# Nanobody substitutions against a Desemzia thioesterase

A binding site made of β-strands poses an awkward chemical problem. On this predicted thioesterase from Desemzia, lysines, a glutamate and polar amides sit among exposed hydrophobic side chains, so a binder has to cover the greasy patches without leaving polar groups buried and unpaired.

All structures and changes in binding described here were computed, and none was measured.

Target (possibly one domain of the protein): MKDYASKLFVVEEKHTAAAMGSGDLAVLATPALVAMVENTAKESIQNLVNPGQTTVGIEIQMNHSAATALGKKVLCKVKLVQQEKRVLVFQFKAMVEDQLIASGIHKRAIVETEKFMSE

Starting nanobody (VHH): QVQLQESGGGLVQAGGSLRLSCAASGSIDSNTALGWYRQAPGKQRELVAVITGGNTYYADSVKGRFTISRDNAKNTVYLQMDSLRPEDTAVYYCNADPYDEDWTDYWGQGTQVTVSS

Structure prediction before any mutation:
């Protein structure tokens, strides 16, 4: 059975391209949406990591296909589609009021927290 | 609803090439995630390649040898398989995931690929 998870985010001023410096407009910035997707993916697989482990993002390929205004609610959905040893591969989508605003692929790696931070 | 029909499988010698096709019918658009999975005897089904939102993913075992592509006018996804190896022998399944609210997956019936040494 493939696991999926979803999480709802509200677009706040801190998430806008203007506030983040990634663009001039007060609309949801692509890097903020990336963070929302990454957070959803990280939380979705907590049962796949042991004490002392976490996951780190190693790749994201996102098509951000529609603008989202301040105050809108973004529904992020992720589905784990492959695990190749310690690499987890997700398909994701993001929706605003049933409109697709982004989709793509995200990879995370399982790491040992102490070893990762000691390098 | 989406219906998927694979074609293009067969027997090929190692080092050879095959092109798989998957014709899709029903509610499919350019944002639908399309992919290929494979299952060898006694093994779990594994992801081979996905094309979604203009982005592609390939399993490490096939990178550089396989290419996924889509033709939106024909509602068809392809898997070009080059430099085939005996370990690529499997039933290949087409998968479609229209980005609807419930993430409903659709599957084809599969096409056999056999790579002889």
């Amino acid at each position: 059975m493939k696991d999926y998870a979803s999480k709802l985010f509200v677009v706040e001023e801190k998430h806008t391209a203007a506030a983040m410096g990634s663009g001039d407009l007060a609309v949801l910035a692509t890097p903020a949406l990336v963070a929302m997707v990454e957070n959803t993916a990280k939380e979705s697989i907590q049962n796949l990591v042991n004490p002392g482990q976490t996951t780190v993002g190693i790749e994201i390929q996102m098509n951000h296909s529609a603008a989202t205004a301040l105050g809108k609610k973004v529904l992020c959905k992720v589905k784990l589609v492959q695990q190749e040893k310690r690499v987890l591969v997700f398909q994701f989508k993001a929706m605003v009021e049933d409109q697709l605003i982004a989709s793509g692929i995200h990879k995370r790696a399982i790491v040992e927290t102490e070893k990762f931070m000691s390098e | 609803q989406v219906q998927l029909q694979e074609s293009g499988g067969g027997l090929v010698q190692a080092g050879g090439s095959l092109r798989l096709s998957c014709a899709a019918s029903g509610s499919i658009d350019s944002n639908t995630a399309l992919g290929w999975y494979r299952q060898a005897p006694g093994k779990q089904r594994e992801l081979v390649a996905v094309i979604t939102g203009g982005n592609t993913y390939y399993a490490d075992s096939v990178k550089g040898r396989f290419t996924i592509s889509r033709d939106n006018a024909k509602n068809t996804v392809y898997l070009q398989m080059d430099s085939l190896r005996p370990e690529d022998t499997a039933v290949y399944y087409c998968n479609a995931d229209p980005y609807d609210e419930d993430w409903t997956d659709y599957w084809g019936q599969g096409t056999q690929v056999t790579v002889s040494s």

Numbering runs sequentially along each chain and follows no antibody scheme. Substitutions always refer to the binder, and each candidate was built on, and compared with, the best design so far.

## D97N

In CDR3, D97 formed a salt bridge with target K79. The D97N candidate was superior by the score and was carried forward.

N97 gave up the bridge and made a backbone hydrogen bond with target K93. Binder D105 had also been paired with target K79, so a second carboxylate may have added little, while an amide is cheaper to strip of water.

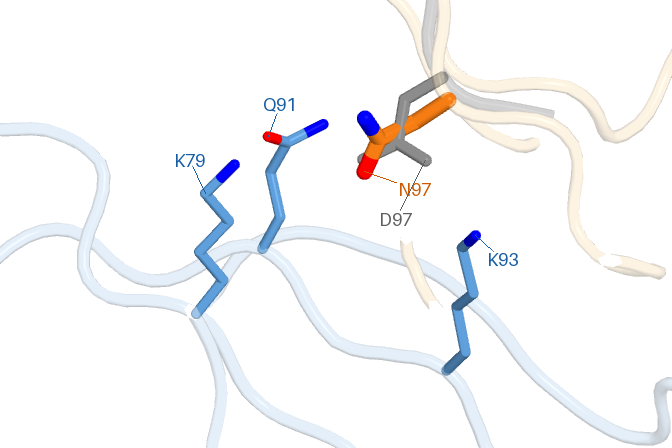
D97N beside target K79, Q91 and K93, with the old side chain gray, the new one orange and target residues blue. Dashes in these pictures mark polar contacts in a single prediction; the text goes by what most predictions agree on, which may be fewer bonds.

## Y99N and E101D

Both substitutions fell in CDR3, where Y99 lay against target K93, M95 and L100, and E101 only grazed target K77. The candidate came out about level in the prediction and was not kept.

N99 retained only the contact with target L100. D101 made a backbone hydrogen bond with target K77 but sat near the like charge of target D98. Gains and losses may have cancelled.

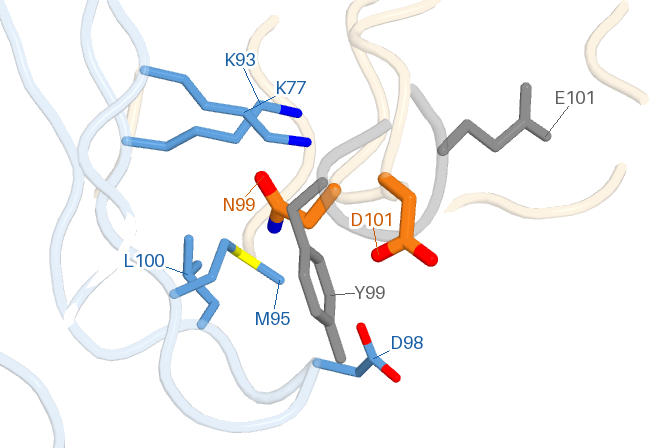
Y99N and E101D with target K77, K93, M95, D98 and L100.

## E101P

Here E101, with its slight contact to target K77, became proline. This was inferior by the score.

P101 made a backbone hydrogen bond with target K77, and binder Y99 reached target Q99. These gains do not explain the result, though proline may have constrained the loop unfavorably.

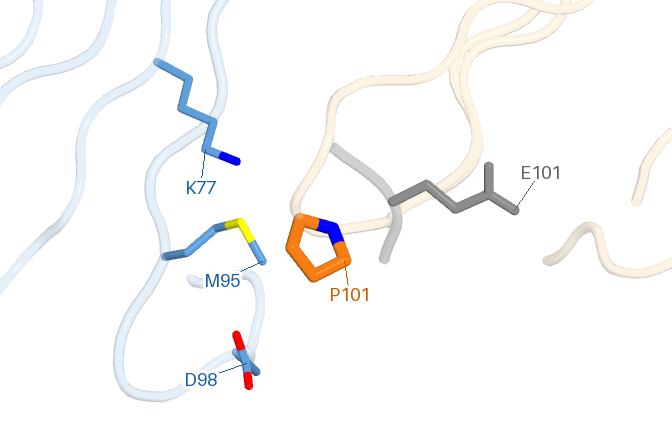
E101P with target K77, M95 and D98.

## N31D, T52V and Y99F

N31 in CDR1 rested on target L100, T52 in CDR2 on target G104 and I105, and Y99 on target K93, M95 and L100. Substituting all three left the score essentially unchanged, and the best design so far stayed in place.

D31 and V52 kept the same partners, while F99 lay against target M95, D98, Q99 and L100. A tie like this can hide opposing effects, so it did not show that each substitution was harmless.

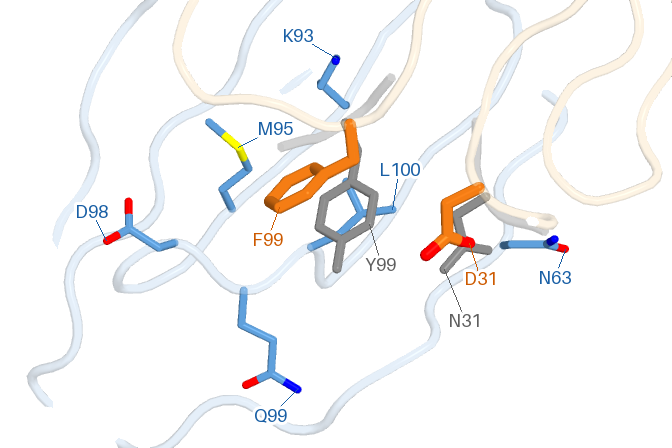
Y99F and N31D with target N63, K93, M95, D98, Q99 and L100.

## T32D and T52V

T32 in CDR1 had no stable contact with the target, while T52 covered target G104 and I105. The candidate came out ahead in the prediction, and both substitutions were retained.

D32 still had no steady partner, and V52 covered the same patch. Binder Y99 and E101 gained backbone hydrogen bonds with target K93, Y99 left target M95, and binder K63 moved away from the like charge of target K107. Swapping a hydroxyl for a methyl plausibly suited the nonpolar patch, but neither substitution was tested alone.

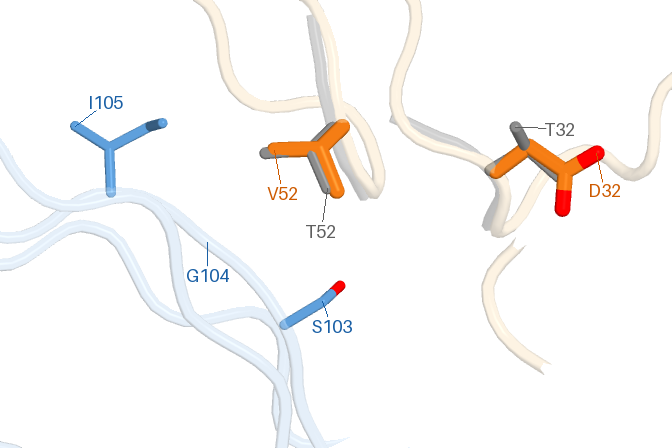
T52V and T32D with target S103, G104 and I105.

## G53N, Y57D and Y99F

In CDR2, G53 brushed target N63 and S103, while Y57 hydrogen-bonded to target E84 and lay across V89, I105 and K107. Y99 touched target L100 and made a backbone hydrogen bond with K93. The combination was inferior by the score.

N53 packed against target N63 and hydrogen-bonded to S103, and F99 added target M95. D57 kept target I105 and formed a salt bridge with K107, but lost V89 and E84 and approached the negative E59. Binder N97 also lost its bond to target K93. Removing the ring at 57 was a plausible cost, though not an isolated one.

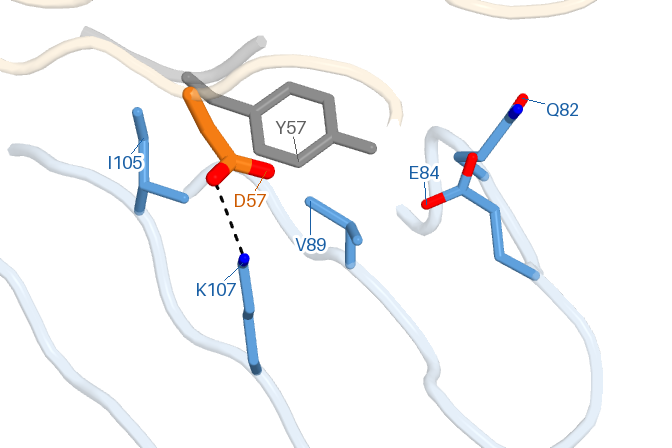
Y57D with target Q82, E84, V89, I105 and K107.

## P98R and Y99F

In CDR3, P98 and Y99 each made a backbone hydrogen bond with target K93, and Y99 also touched L100. The prediction put this candidate roughly even with the best design so far, which was retained.

R98 and F99 reproduced those contacts. That fits a loop held largely through backbone bonds, although opposing side-chain effects could also have balanced.

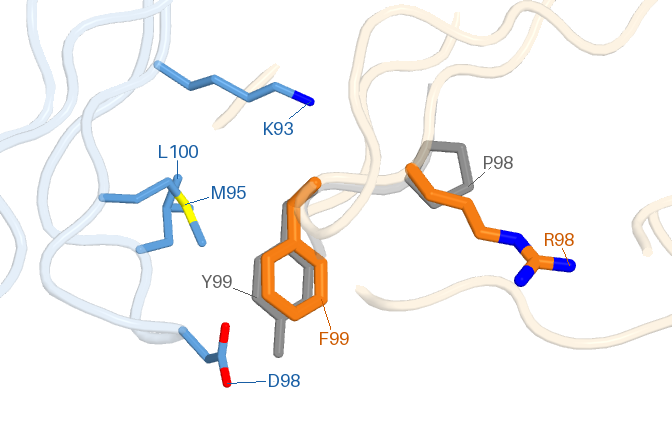
Y99F and P98R with target K93, M95, D98 and L100.

## T56E and Y57A

T56 in CDR2 made a backbone hydrogen bond with target Q61, and its neighbor Y57 engaged target E84, V89, I105 and K107. This pair came out behind in the prediction.

E56 preserved the backbone bond, but A57 reached only target I105, and binder K63 again approached target K107. The likeliest reading is that a methyl group could replace neither the ring's surface nor its hydroxyl.

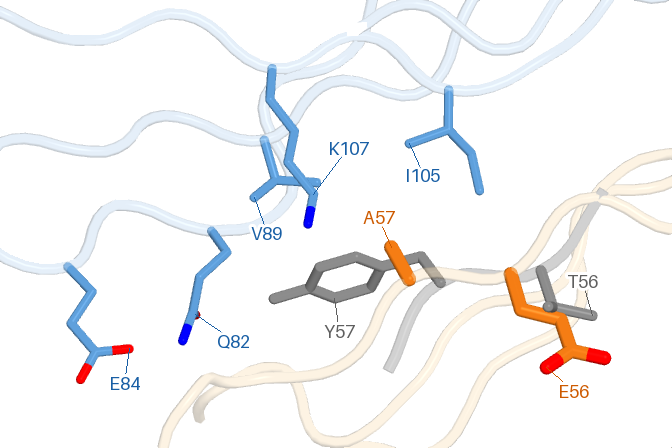
Y57A and T56E with target Q82, E84, V89, I105 and K107.

## N31D, L34M and Y99F

N31 and Y99 both touched target L100, with Y99 also bonded through the backbone to K93. L34 in CDR1 had no lasting target contact. By the score, the candidate was inferior.

D31 stayed on target L100, M34 found no steady partner, and F99 lay on target M95 and L100. Binder residues 99 and 101 lost their bonds to target K93, and binder D102 lost a salt bridge with target K77. New backbone bonds to target K77 and Y4 apparently did not compensate.

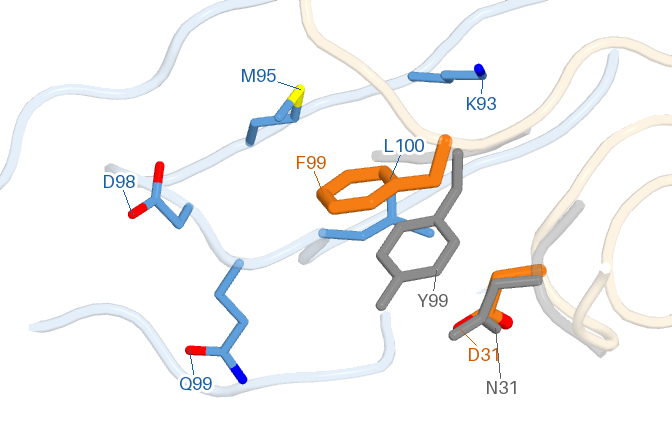
Y99F and N31D with target K93, M95, D98, Q99 and L100.

## A33G, G53N and P98R

A33 in CDR1 grazed target Q91, G53 grazed target N63 and S103, and P98 made its backbone bond with target K93. This candidate was superior by the score and became the best design so far.

G33 and R98 kept their predecessors' contacts, while N53 settled against target N63. Binder N55 gained a hydrogen bond to target N63 and contact with G104, and binder Y57 traded target I105 for Q82. Binder N97 lost its bond to target K93. A closer CDR2 fit may explain the gain, but the credit belongs to the set.

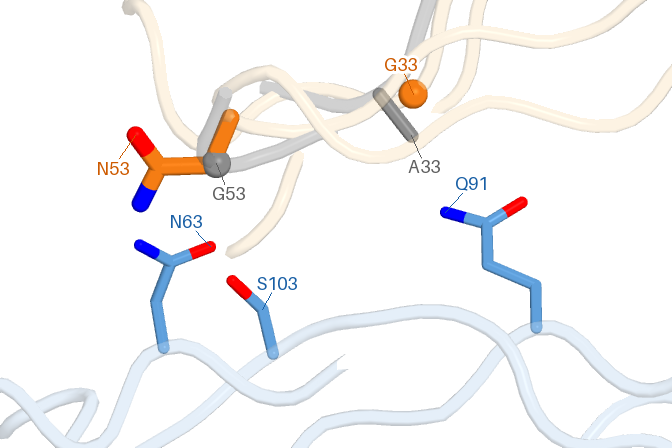
G53N and A33G with target N63, Q91 and S103.

## N31D, Y57D and Y99F

Y57 now lay on target Q82, V89 and K107 and hydrogen-bonded to E84. N31 and Y99 still flanked target L100, with Y99 bonded to K93. The candidate came out far behind in the prediction.

D31 formed a salt bridge with target K93, and F99 shifted onto target K77, K93 and M95. D57 bridged to target K107 but again sat near E59. In the framework, binder L47 lost target V81 and binder D60 lost its bond to target E84. The new charge pairs seemingly could not repay the disrupted packing.

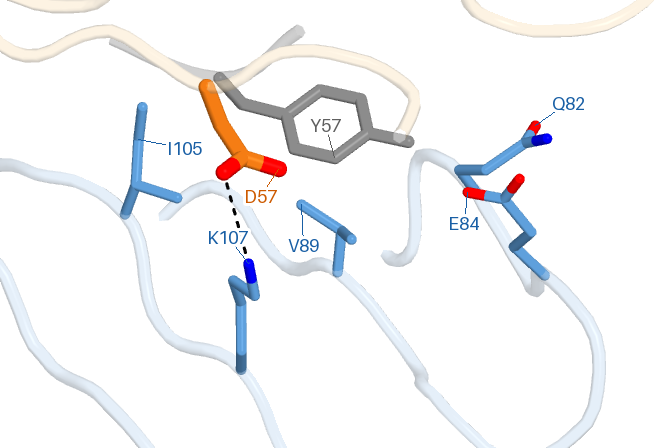
Y57D with target Q82, E84, V89, I105 and K107.

## N31D

This time N31, resting on target L100, was the only residue changed. The result was far inferior by the score.

D31 still touched target L100, but binder V52 lost target G104 and I105, and binder N55 lost target G104. A charge beside leucine may have been costly enough to shift the pose. The earlier tie that included N31D suggests that the cost depended on the surrounding sequence.

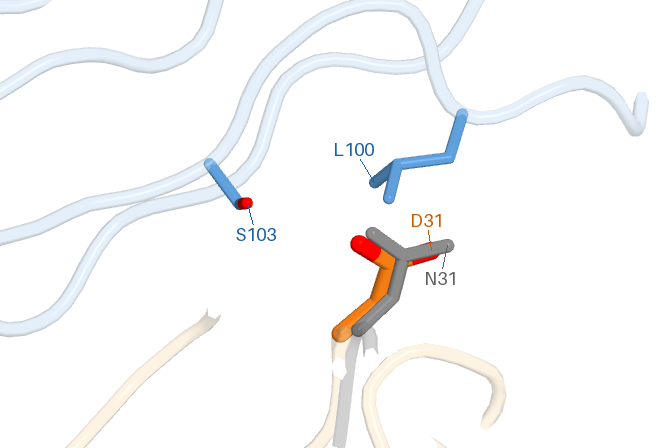
N31D with target L100 and S103.

## N31D and Y99F

Both residues contacting target L100 were replaced, including Y99 with its backbone bond to target K93. The prediction placed the candidate far behind.

D31 bridged to target K93, while F99 left target L100 for K77, F92 and K93. Binder R98 lost its backbone bond to target K93. The salt bridge seems to have come at the expense of the existing CDR3 arrangement.

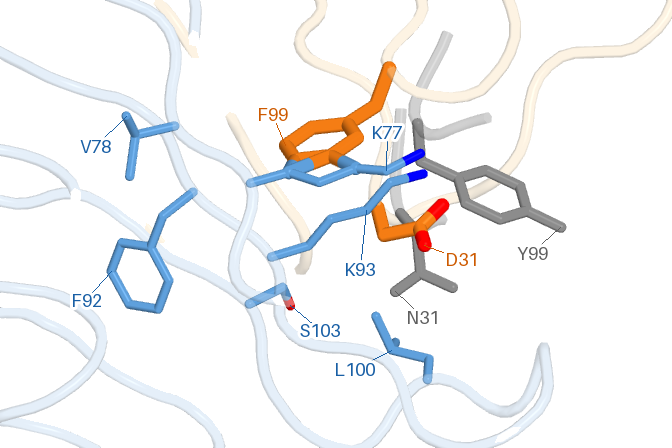
Y99F and N31D with target K77, V78, F92, K93, L100 and S103, the old binder laid onto the new pose.

## Y99F

This substitution removed only the hydroxyl of Y99, the residue touching target L100 and bonded through the backbone to K93. The candidate was far inferior by the score.

F99 kept both interactions and added target M95, so the contacts do not explain the loss. Earlier combinations that changed this position had tied, so the preference for tyrosine may be specific to this background.

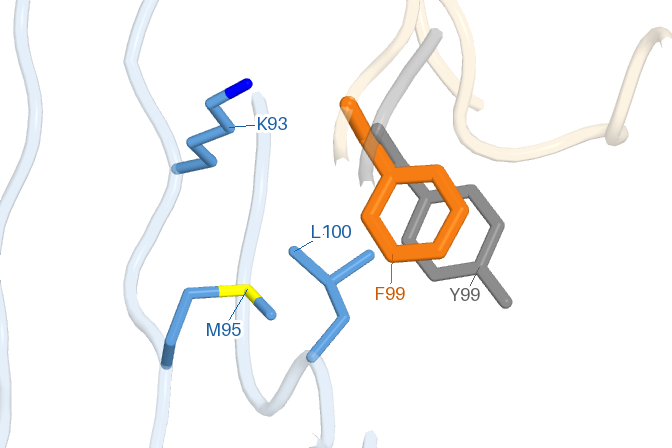
Y99F with target K93, M95 and L100.

## Y57N, Y99H and D102H

Y57 engaged target Q82, E84, V89 and K107, Y99 engaged target K93 and L100, and D102 in CDR3 formed a salt bridge with target K77. Together the substitutions came out far behind in the prediction.

N57 touched target I105 and hydrogen-bonded to K107, H99 kept the tyrosine's contacts, and H102 merely brushed target Y4. Binder V52 also left target G104 and I105. Lost packing and the missing salt bridge could both have contributed.

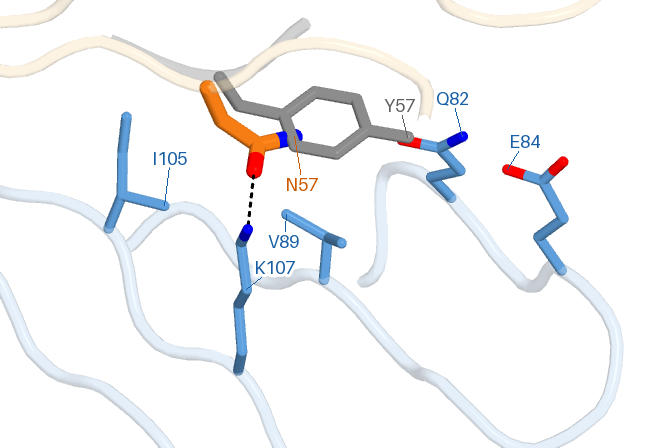
Y57N with target Q82, E84, V89, I105 and K107.

## G33I, Y57D and N97E

G33 sat lightly against target Q91, to which N97 now hydrogen-bonded, and Y57 spanned target Q82, E84, V89 and K107. By the score, this candidate was far inferior.

The complex could not be modelled reliably, so no new contacts can be assigned. Bulk and charge near target Q91, or the missing ring at 57, are only possible causes.

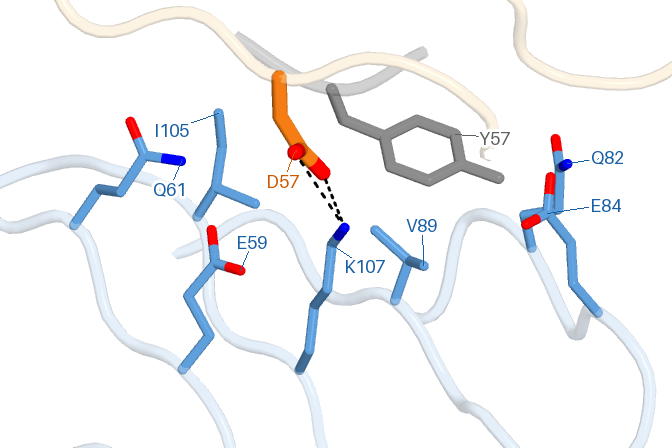
Y57D with target E59, Q61, Q82, E84, V89, I105 and K107.

## D32T, N53G and Y57K

Two substitutions restored starting residues, at D32, which had no steady partner, and N53, which lay on target N63. The third took Y57 from its site among target Q82, E84, V89 and K107. The candidate fell far behind in the prediction.

Again the binding geometry was too uncertain to interpret. Lysine might be repelled by target K107, but its effect could not be separated from the reversions.

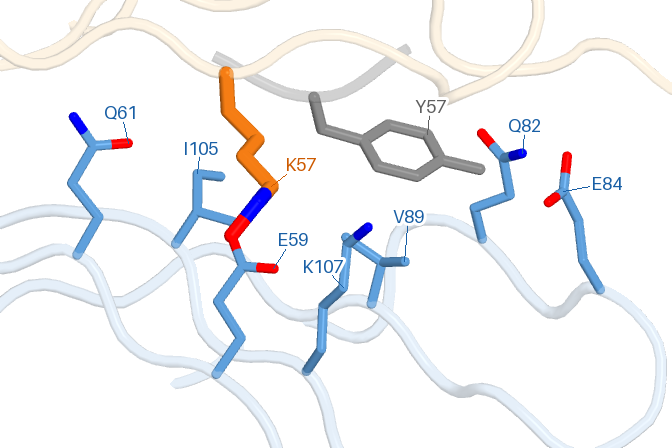
Y57K with target E59, Q61, Q82, E84, V89, I105 and K107.

## Y57H, N97D and W103Y

Y57 occupied the same site, and N97 bonded to target Q91. W103 in CDR3 lay across target Y4, K77, V78, K79, Q91, F92 and K93 and hydrogen-bonded to the V78 backbone. The candidate was inferior by the score.

H57 packed on target V89, I105 and K107 and hydrogen-bonded to Q82 and K107 in place of E84. D97 restored the bridge to target K79, which had been the less favored arrangement earlier. Y103 reached only target Y4, K77 and K93, so losing the indole's broad coverage probably contributed too.

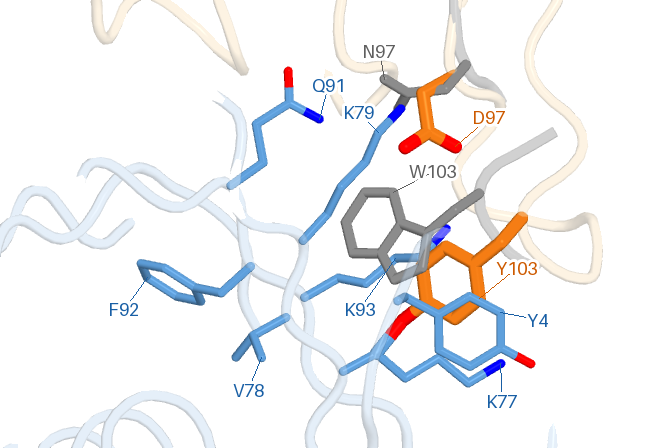
W103Y and N97D with target Y4, K77, V78, K79, Q91, F92 and K93.

## What this target wants from a binder

The best design overall carried T32D, A33G, T52V, G53N, D97N and P98R. It was far superior to the start by the score, with a confidently predicted interface.

Final sequence: QVQLQESGGGLVQAGGSLRLSCAASGSIDSNDGLGWYRQAPGKQRELVAVIVNGNTYYADSVKGRFTISRDNAKNTVYLQMDSLRPEDTAVYYCNANRYDEDWTDYWGQGTQVTVSS

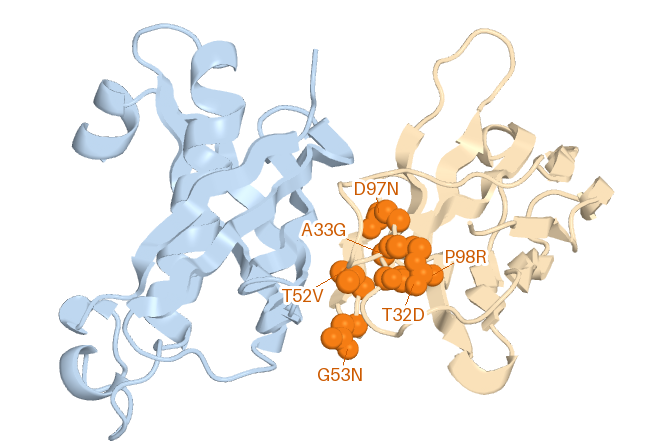
The final complex, with the target pale blue, the binder pale orange and side chains that differ from the start as orange spheres.

The predictions favor large aromatic side chains lying across the strands: binder W103 between target K77 and K93, and binder Y57 over target V89 and K107, with its hydroxyl reaching E84. Every candidate that replaced either came out behind, although always with other substitutions present.

In CDR2, the favored design placed a small hydrophobe, V52, on target G104 and I105, and the amides N53 and N55 at target N63. Framework L47 covered target V81 and Q82. CDR3 held target K93 through backbone hydrogen bonds, while binder D102 and D105 paired with target K77 and K79.

Single substitutions gave the clearest guidance. The predictions favor neutral asparagine over aspartate at binder positions 97 and 31, and tyrosine over phenylalanine at 99, the latter two preferences shown in the final background. They disfavor proline at 101 and, less directly, small or charged residues at 57. Despite the many lysines here, adding carboxylates at the interface was a poor bet, since no candidate that gained a salt bridge through a substituted residue came out ahead in the prediction.